The antibody Fv studied here covers a mixed surface on a bacterial lipoyl-binding domain-containing protein. Part of that surface is made of acidic loops and the strand beside them, and part is a less polar stretch where the N-terminal strand meets neighboring loops. All structures and outcomes here are computational predictions, and no effect on binding has been measured by experiment.

Target: MGKIEIYLPAMGEGVIEATITKWLVSEGGEVEEDEPVVEVATDKVDTEIPAPASGILKNIAFGEGEVPKVGDILAYIESDAIEKS

Starting design: VH: DVQLQESGPSLVKPSQTLSLTCSVTGDSSSRRFRSWIRKFPGNRLEYMGYVNPKGEPIYNPSLKSRISITRDTSKNQYYLDLNSVTTEDTATYYCANHPPTYWGQGTLVTVSA VL: DIVLTQSPATLSVTPGNSVSLSCRASQSVFGYLHWYQQKSHESPRLLIKYATIRESGIPSRFRGRGRGTRFRLSINSVETEDFGMYFCQQSFSEPLTFGGGTKLEIK

Co-folded model of the target and the binder:
Amino acid sequence: MGKIEIYLPAMGEGVIEATITKWLVSEGGEVEEDEPVVEVATDKVDTEIPAPASGILKNIAFGEGEVPKVGDILAYIESDAIEKS
Amino acid sequence: DVQLQESGPSLVKPSQTLSLTCSVTGDSSSRRFRSWIRKFPGNRLEYMGYVNPKGEPIYNPSLKSRISITRDTSKNQYYLDLNSVTTEDTATYYCANHPPTYWGQGTLVTVSA
Amino acid sequence: DIVLTQSPATLSVTPGNSVSLSCRASQSVFGYLHWYQQKSHESPRLLIKYATIRESGIPSRFRGRGRGTRFRLSINSVETEDFGMYFCQQSFSEPLTFGGGTKLEIK
Repeated sequence: MGKIEIYLPAMGEGVIEATITKWLVSEGGEVEEDEPVVEVATDKVDTEIPAPASGILKNIAFGEGEVPKVGDILAYIESDAIEKS
Repeated sequence: DVQLQESGPSLVKPSQTLSLTCSVTGDSSSRRFRSWIRKFPGNRLEYMGYVNPKGEPIYNPSLKSRISITRDTSKNQYYLDLNSVTTEDTATYYCANHPPTYWGQGTLVTVSA
Repeated sequence: DIVLTQSPATLSVTPGNSVSLSCRASQSVFGYLHWYQQKSHESPRLLIKYATIRESGIPSRFRGRGRGTRFRLSINSVETEDFGMYFCQQSFSEPLTFGGGTKLEIK
């Protein structure tokens, strides 16, 4: 069983954090690669963060209304199909 | 399974608008990110921008004054417009998902008088 | 913009030998670094996603490692179909950027 981190990416020049506005997938929910998993808002743009792989969303670290910083881990995707090289 | 196909003119004159269409088959979801990428002669790749699932575009700042990316969800099509082209815009243009894990076949657009 | 510097620019190898390609980022991209192969007249093909995860259908001789600013793609026992261009690409910071590429060619 492999894991991959979902980080809060830098969504534009000067963006250092984002507010979690809505988790589109619940803890333990199945996701497909590229499916949006969480909506975030910044002072520049509101957007969604896609799943990096198919699998199960686990270990949500920030709930709705919380404000992670760029580079924080938001959650993980776990899957038997994740093959680390 | 999912296929992305670029279409549009292969020759555009300087100062005109380059317009391309990306048609998507094998994926009926409108909740996808789609992006445009181009490859210049000499193997340099440039990420041009994308649209998010809400249809909002995010552009490479180097192109922001000239680029427009839009979509028509009923046709599952994505559009690229690049205004005021010069010969330096000659490239192979690709549509892809975002981040670009799978790509269309690409279409060469030559900008020449 | 995050600059990705790939080295070497060209790598000549005899089939059967192993190679390692380098990608260095100007600032941390954490694990959000991807590797593509592009052969003549073809679209880029994803090999490794998120630094270390092999894409489905990619032979096990392709391996990725790294995190932060330093990344490597290894190809063990290069086969004749492996010749072509290799690009790294980061998806951590907008705008997304590509490396300049490494050409893998027959020695």

HC and LC mark the binder's heavy and light chains, each numbered sequentially rather than by an antibody scheme. Each round is compared with the incumbent, the best design so far.

## Round 1: HC Y102L and LC S93K

Together, HC Y102L and LC S93K are disfavored by the calculation. In the starting design, HC Y102 in CDR-H3 only grazes target D34, and LC S93 in CDR-L3 only grazes target A10. The variant has no reliable pose, and such faint contacts do not explain why. The starting design remains the incumbent.

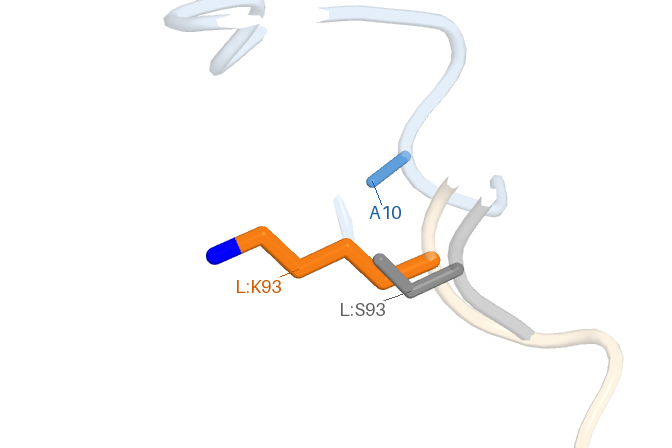
LC S93K beside target A10, with the old side chain in gray, the new one in orange and target residues in blue. Here and below, any dashes link polar atoms that lie close in one sampled model; a bond that most other predictions lack is treated as absent in the text.

## Round 2: HC R32N

With HC R32N, predicted affinity is lower. The CDR-H1 arginine forms a salt bridge with target E32, and the variant cannot be placed with confidence. Asparagine is shorter and neutral, so losing the charge pair on this acidic loop is the likely cost. The arginine stays.

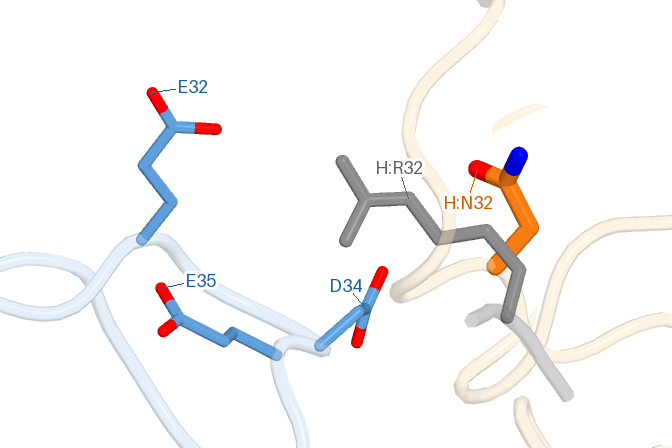
HC R32N, laid onto the incumbent's pose, near target E32, D34 and E35.

## Round 3: HC P99S

HC P99S gives a predicted gain. This CDR-H3 position trades a light touch on target P50 for an equally light one on target D34. Elsewhere, HC K54 gains a salt bridge with target E39, while HC N97 loses its hydrogen bond to target D34. Removing proline's backbone constraint may let the loop settle differently, so the benefit is probably indirect. This variant becomes the incumbent.

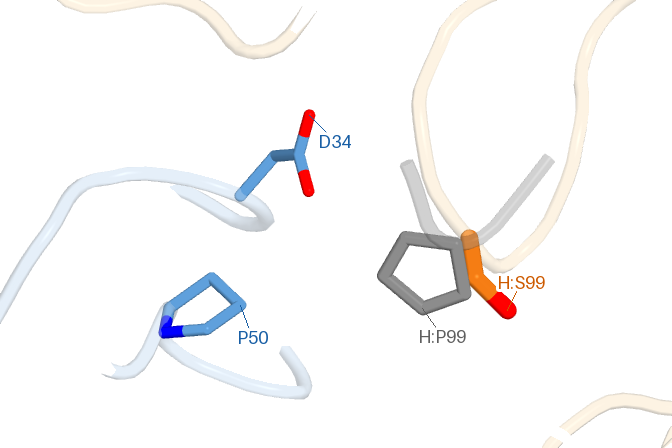
HC P99S with target D34 and P50.

## Round 4: HC F33M and LC E94H

Combining HC F33M with LC E94H brings a large predicted loss. In the incumbent, the CDR-H1 phenylalanine rests against target E48 and P50, while LC E94 in CDR-L3 lies against target M11 and makes a backbone hydrogen bond with target A10. No dependable pose emerges for the variant. Flexible methionine may be a poor replacement for a flat ring, but the histidine could equally be responsible. Neither is kept.

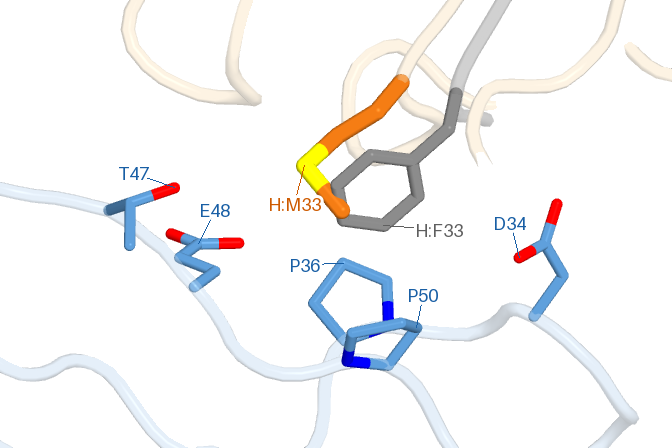
HC F33M among target D34, P36, T47, E48 and P50.

## Round 5: LC F30L and LC I53N

LC F30L with LC I53N is expected to hurt. In CDR-L1, leucine keeps the phenylalanine's contacts with target Y7 and G71. In CDR-L2, isoleucine sits against target I4 and I82, whereas asparagine retains only I82. A polar amide plausibly suits these aliphatic neighbors less well, though the smaller leucine may also contribute. The incumbent is unchanged.

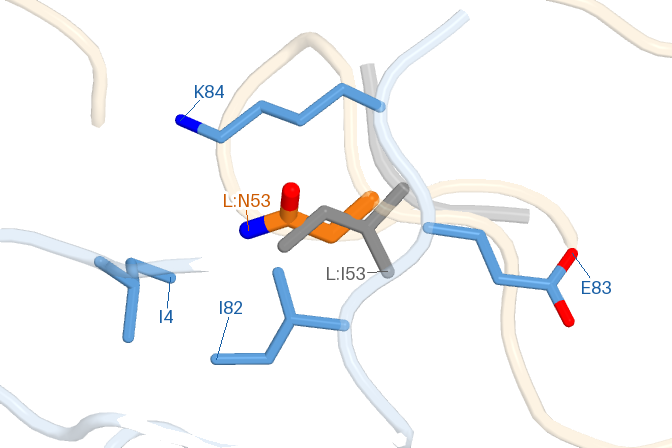
LC I53N near target I4, I82, E83 and K84.

## Round 6: LC F92R

On its own, LC F92R is strongly disfavored by the calculation. The CDR-L3 phenylalanine nestles against target P9, V70 and G71, and its backbone hydrogen-bonds with that of target A10. With arginine, the pose becomes uncertain. This largely nonpolar patch presumably suits a hydrophobic ring and offers little to compensate a buried charge. The phenylalanine stays.

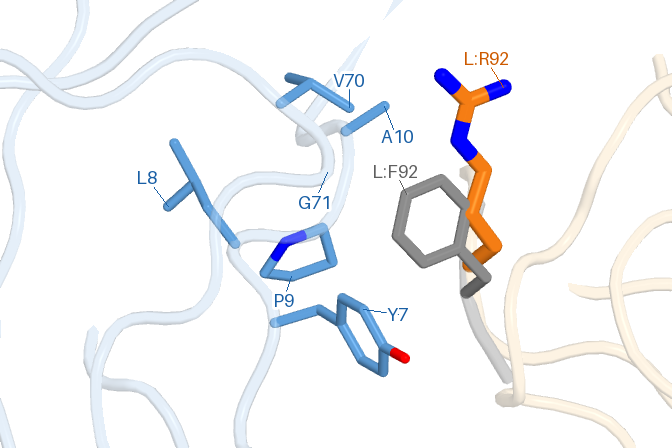
LC F92R among target Y7, L8, P9, A10, V70 and G71.

## Round 7: HC N52Q and HC T101I

With HC N52Q and HC T101I, predicted affinity is much higher. In the incumbent, the CDR-H2 asparagine only brushes target D46, T47 and E48. Glutamine hydrogen-bonds to the backbone of target D46 and E48, suggesting that its extra methylene brings the amide within reach of the strand. Neither residue at HC 101, in CDR-H3, holds a steady target contact.

Elsewhere, the HC K54 backbone gains a hydrogen bond to target E48, HC Y102 now leans on and hydrogen-bonds to target E33, and LC R54 loses its backbone bond with target E83. Glutamine offers the more visible explanation, but the substitutions are not tested apart. Both carry forward.

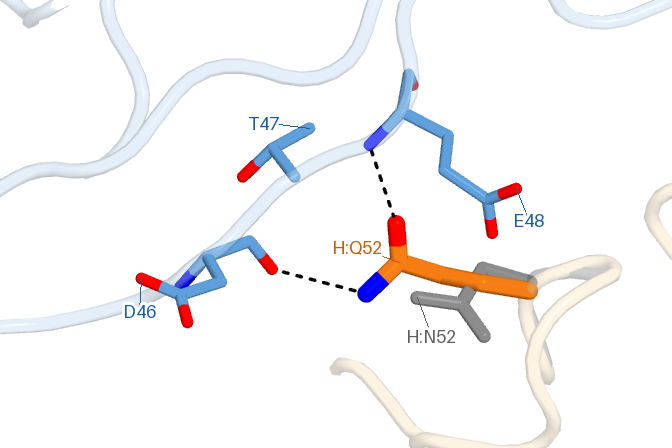
HC N52Q alongside target D46, T47 and E48.

## Round 8: LC F30D and LC T52D

The pairing of LC F30D and LC T52D is a large predicted loss. LC F30 covers target Y7 and G71, while LC T52 in CDR-L2 skims target E83, K84 and S85. The variant yields no trustworthy pose. Losing the ring's packing and adding negative charge against an acidic protein are both plausible costs. The incumbent stands.

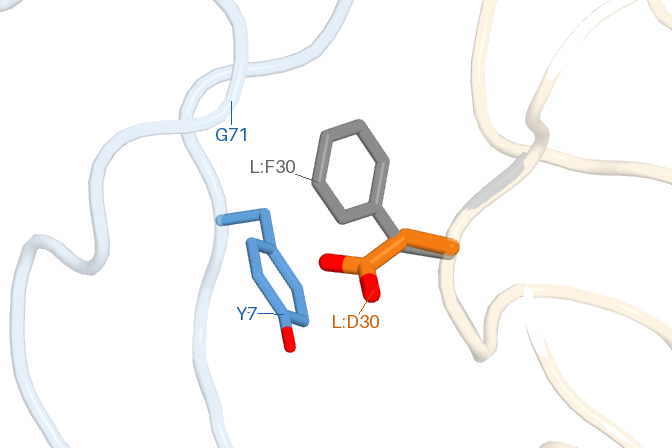
LC F30D, laid onto the incumbent's pose, with target Y7 and G71.

## Round 9: LC T52S and LC P95F

LC T52S together with LC P95F is strongly favored by the calculation. Serine gives up the threonine's faint contact with the target's C-terminal tail. In CDR-L3, proline has no steady target contact, whereas phenylalanine lies against target G12. Glycine has no side chain, which may let a ring approach the backbone closely.

HC H98 also gains a hydrogen bond to target D34, and LC E94 gains one to target T47. HC Y102 stops packing against target E33, and LC Y32 loses its bond to the backbone of target Y7. Credit cannot be divided between the substitutions, and both enter the incumbent.

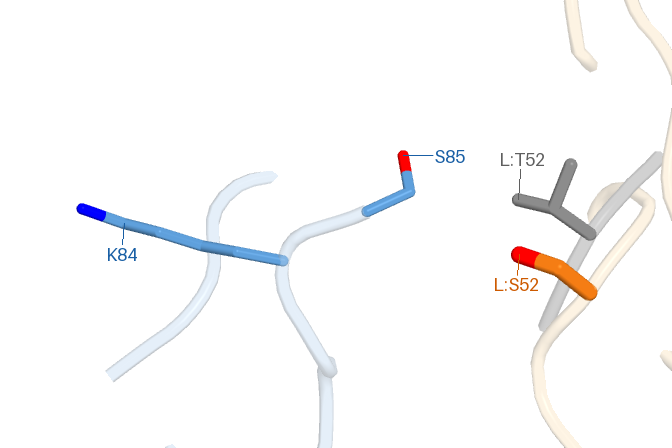
LC T52S near target K84 and S85.

## Round 10: HC P100L and LC E94D

Predicted affinity is much lower with HC P100L and LC E94D. The CDR-H3 proline rests on target E33, a contact that leucine does not hold. Aspartate at LC 94 keeps the contacts with target A10 and M11 but loses the hydrogen bond to target T47, probably because it is shorter.

HC H98 also loses its bond to target D34. New hydrogen bonds from HC S99 to target D34 and from LC S52 to target S85 apparently do not compensate. Both substitutions are dropped.

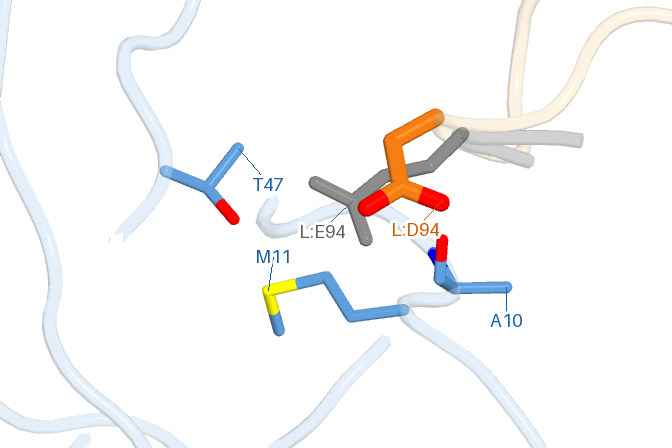
LC E94D with target A10, M11 and T47.

## Round 11: HC F33L and LC F92Y

HC F33L plus LC F92Y is expected to hurt greatly. In the incumbent, HC F33 spans target D34, P36, E48 and P50, and LC F92 spans target Y7, P9, A10, V70 and G71. The variant's placement is unresolved. Leucine may cover too little surface, or tyrosine's hydroxyl may fit poorly in the nonpolar patch. Both phenylalanines remain.

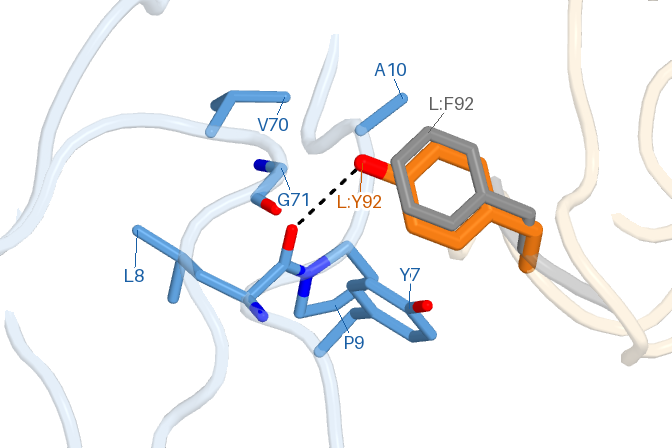
LC F92Y against target Y7, P9, A10, V70 and G71.

## Round 12: LC Y50H and LC F92N

The calculation strongly disfavors LC Y50H with LC F92N. In CDR-L2, histidine preserves the tyrosine's packing against target I4 and P52 and adds a hydrogen bond to the P52 backbone. Asparagine at LC 92 keeps the backbone bond with target A10 but loses all the ring's packing. That loss is the likelier cause, in line with round 6, although it is not isolated here. Neither substitution is retained.

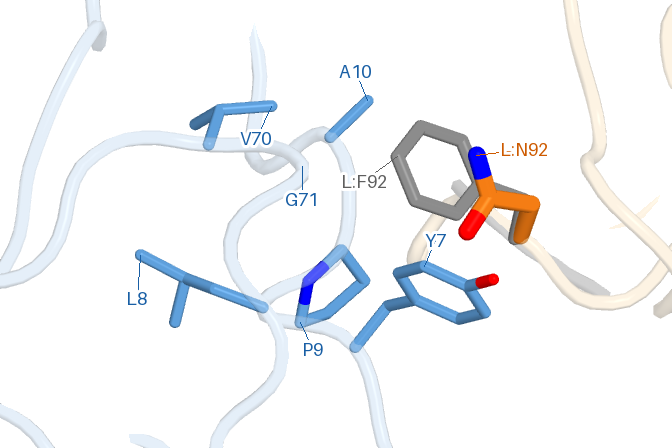
LC F92N near target Y7, P9, A10, V70 and G71.

## Round 13: HC Q52D and LC F92G

A large predicted loss follows HC Q52D and LC F92G. No convincing pose is found, so the new contacts are unknown. Aspartate lacks the reach and the donor group that glutamine offers the backbone of target D46 and E48, and it would bring negative charge toward those acidic residues. Glycine leaves no side chain to cover the patch around target P9 and V70. Either could be costly, and the incumbent holds.

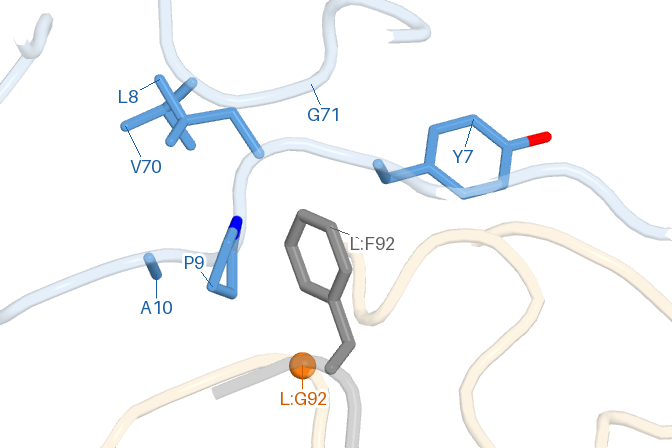
LC F92G with target Y7, P9, A10, V70 and G71.

## Round 14: HC S99H and LC F95I

For HC S99H with LC F95I, predicted affinity is lower. Histidine packs against target P50, where serine only grazes target D34, but neighboring HC H98 loses its hydrogen bond to D34. Isoleucine does not maintain the phenylalanine's contact with target G12. The bulkier histidine may disturb CDR-H3, and branched isoleucine may not reach as far as the ring. The pair is set aside.

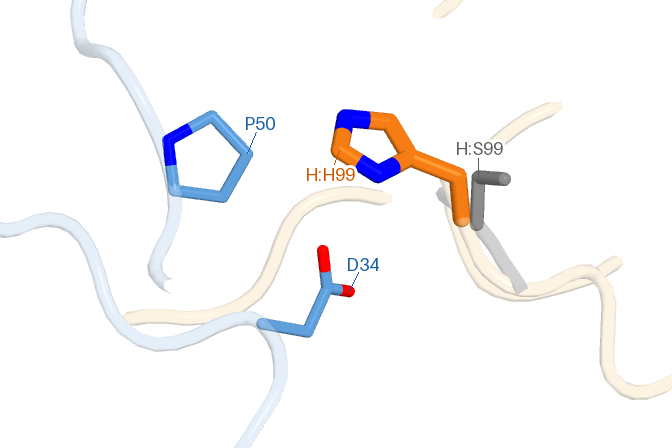
HC S99H with target D34 and P50.

## Round 15: HC Y102P and LC S93E

HC Y102P and LC S93E are expected to hurt substantially. Proline loses the tyrosine's hydrogen bond to target E33, while glutamate packs against target A10, which serine only brushes. HC Q52 loses its bond to the backbone of target D46, HC H98 its bond to target D34, and HC P100 its packing on target E33.

Hydrogen bonds appear from HC S99 to target D34, LC Y32 to target Y7 and LC S52 to target S85. Proline may reshape CDR-H3, though the added negative charge could also matter. The incumbent is retained.

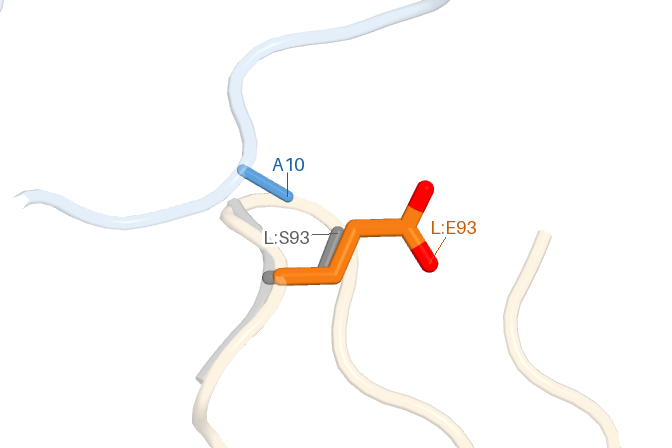
LC S93E beside target A10.

## The resulting design

The best design overall is the round 9 incumbent, carrying HC N52Q, P99S and T101I with LC T52S and P95F. Its predicted affinity is much higher than that of the starting design, and its interface is modelled with confidence.

Final design: VH: DVQLQESGPSLVKPSQTLSLTCSVTGDSSSRRFRSWIRKFPGNRLEYMGYVQPKGEPIYNPSLKSRISITRDTSKNQYYLDLNSVTTEDTATYYCANHSPIYWGQGTLVTVSA VL: DIVLTQSPATLSVTPGNSVSLSCRASQSVFGYLHWYQQKSHESPRLLIKYASIRESGIPSRFRGRGRGTRFRLSINSVETEDFGMYFCQQSFSEFLTFGGGTKLEIK

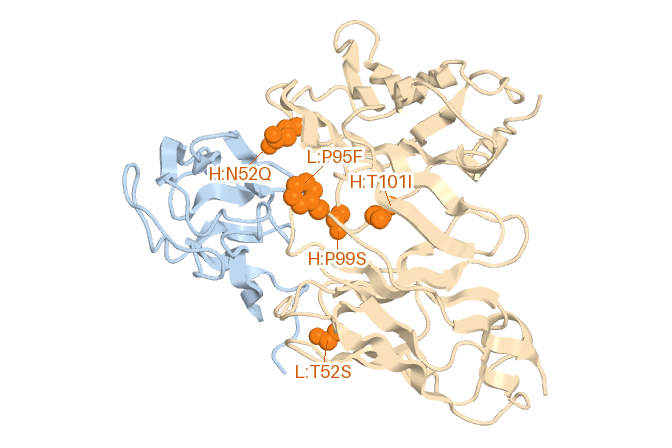
The whole final complex, with the target in pale blue, the binder in pale orange and side chains that differ from the start as orange spheres.

## What this target wants

On the acidic surface, the predictions favor positive charges and hydrogen-bond donors. HC R32 pairs with target E32, the salt bridge best supported by a single substitution. The final model also pairs HC R31 with target E48, HC K54 with target D46, LC K49 with target E33 and LC R67 with target E5. HC Q52 reaches the target's strand backbone, while HC N97, H98 and Y102 bond to target D34 or E33. Serine is preferred over proline at HC 99.

On the less polar surface, the predictions favor hydrophobic packing, most clearly phenylalanine at LC 92 over target P9, V70 and G71. Paired substitutions give more tentative support to rings at HC 33, LC 30 and LC 95, isoleucine at LC 53, proline at HC 100 and the full reach of glutamate at LC 94.

The calculations argue against removing the HC 32 charge or putting a charge at LC 92. Less directly, they discourage shrinking the packing rings, adding acidic residues near this already acidic target, and placing proline at HC 102.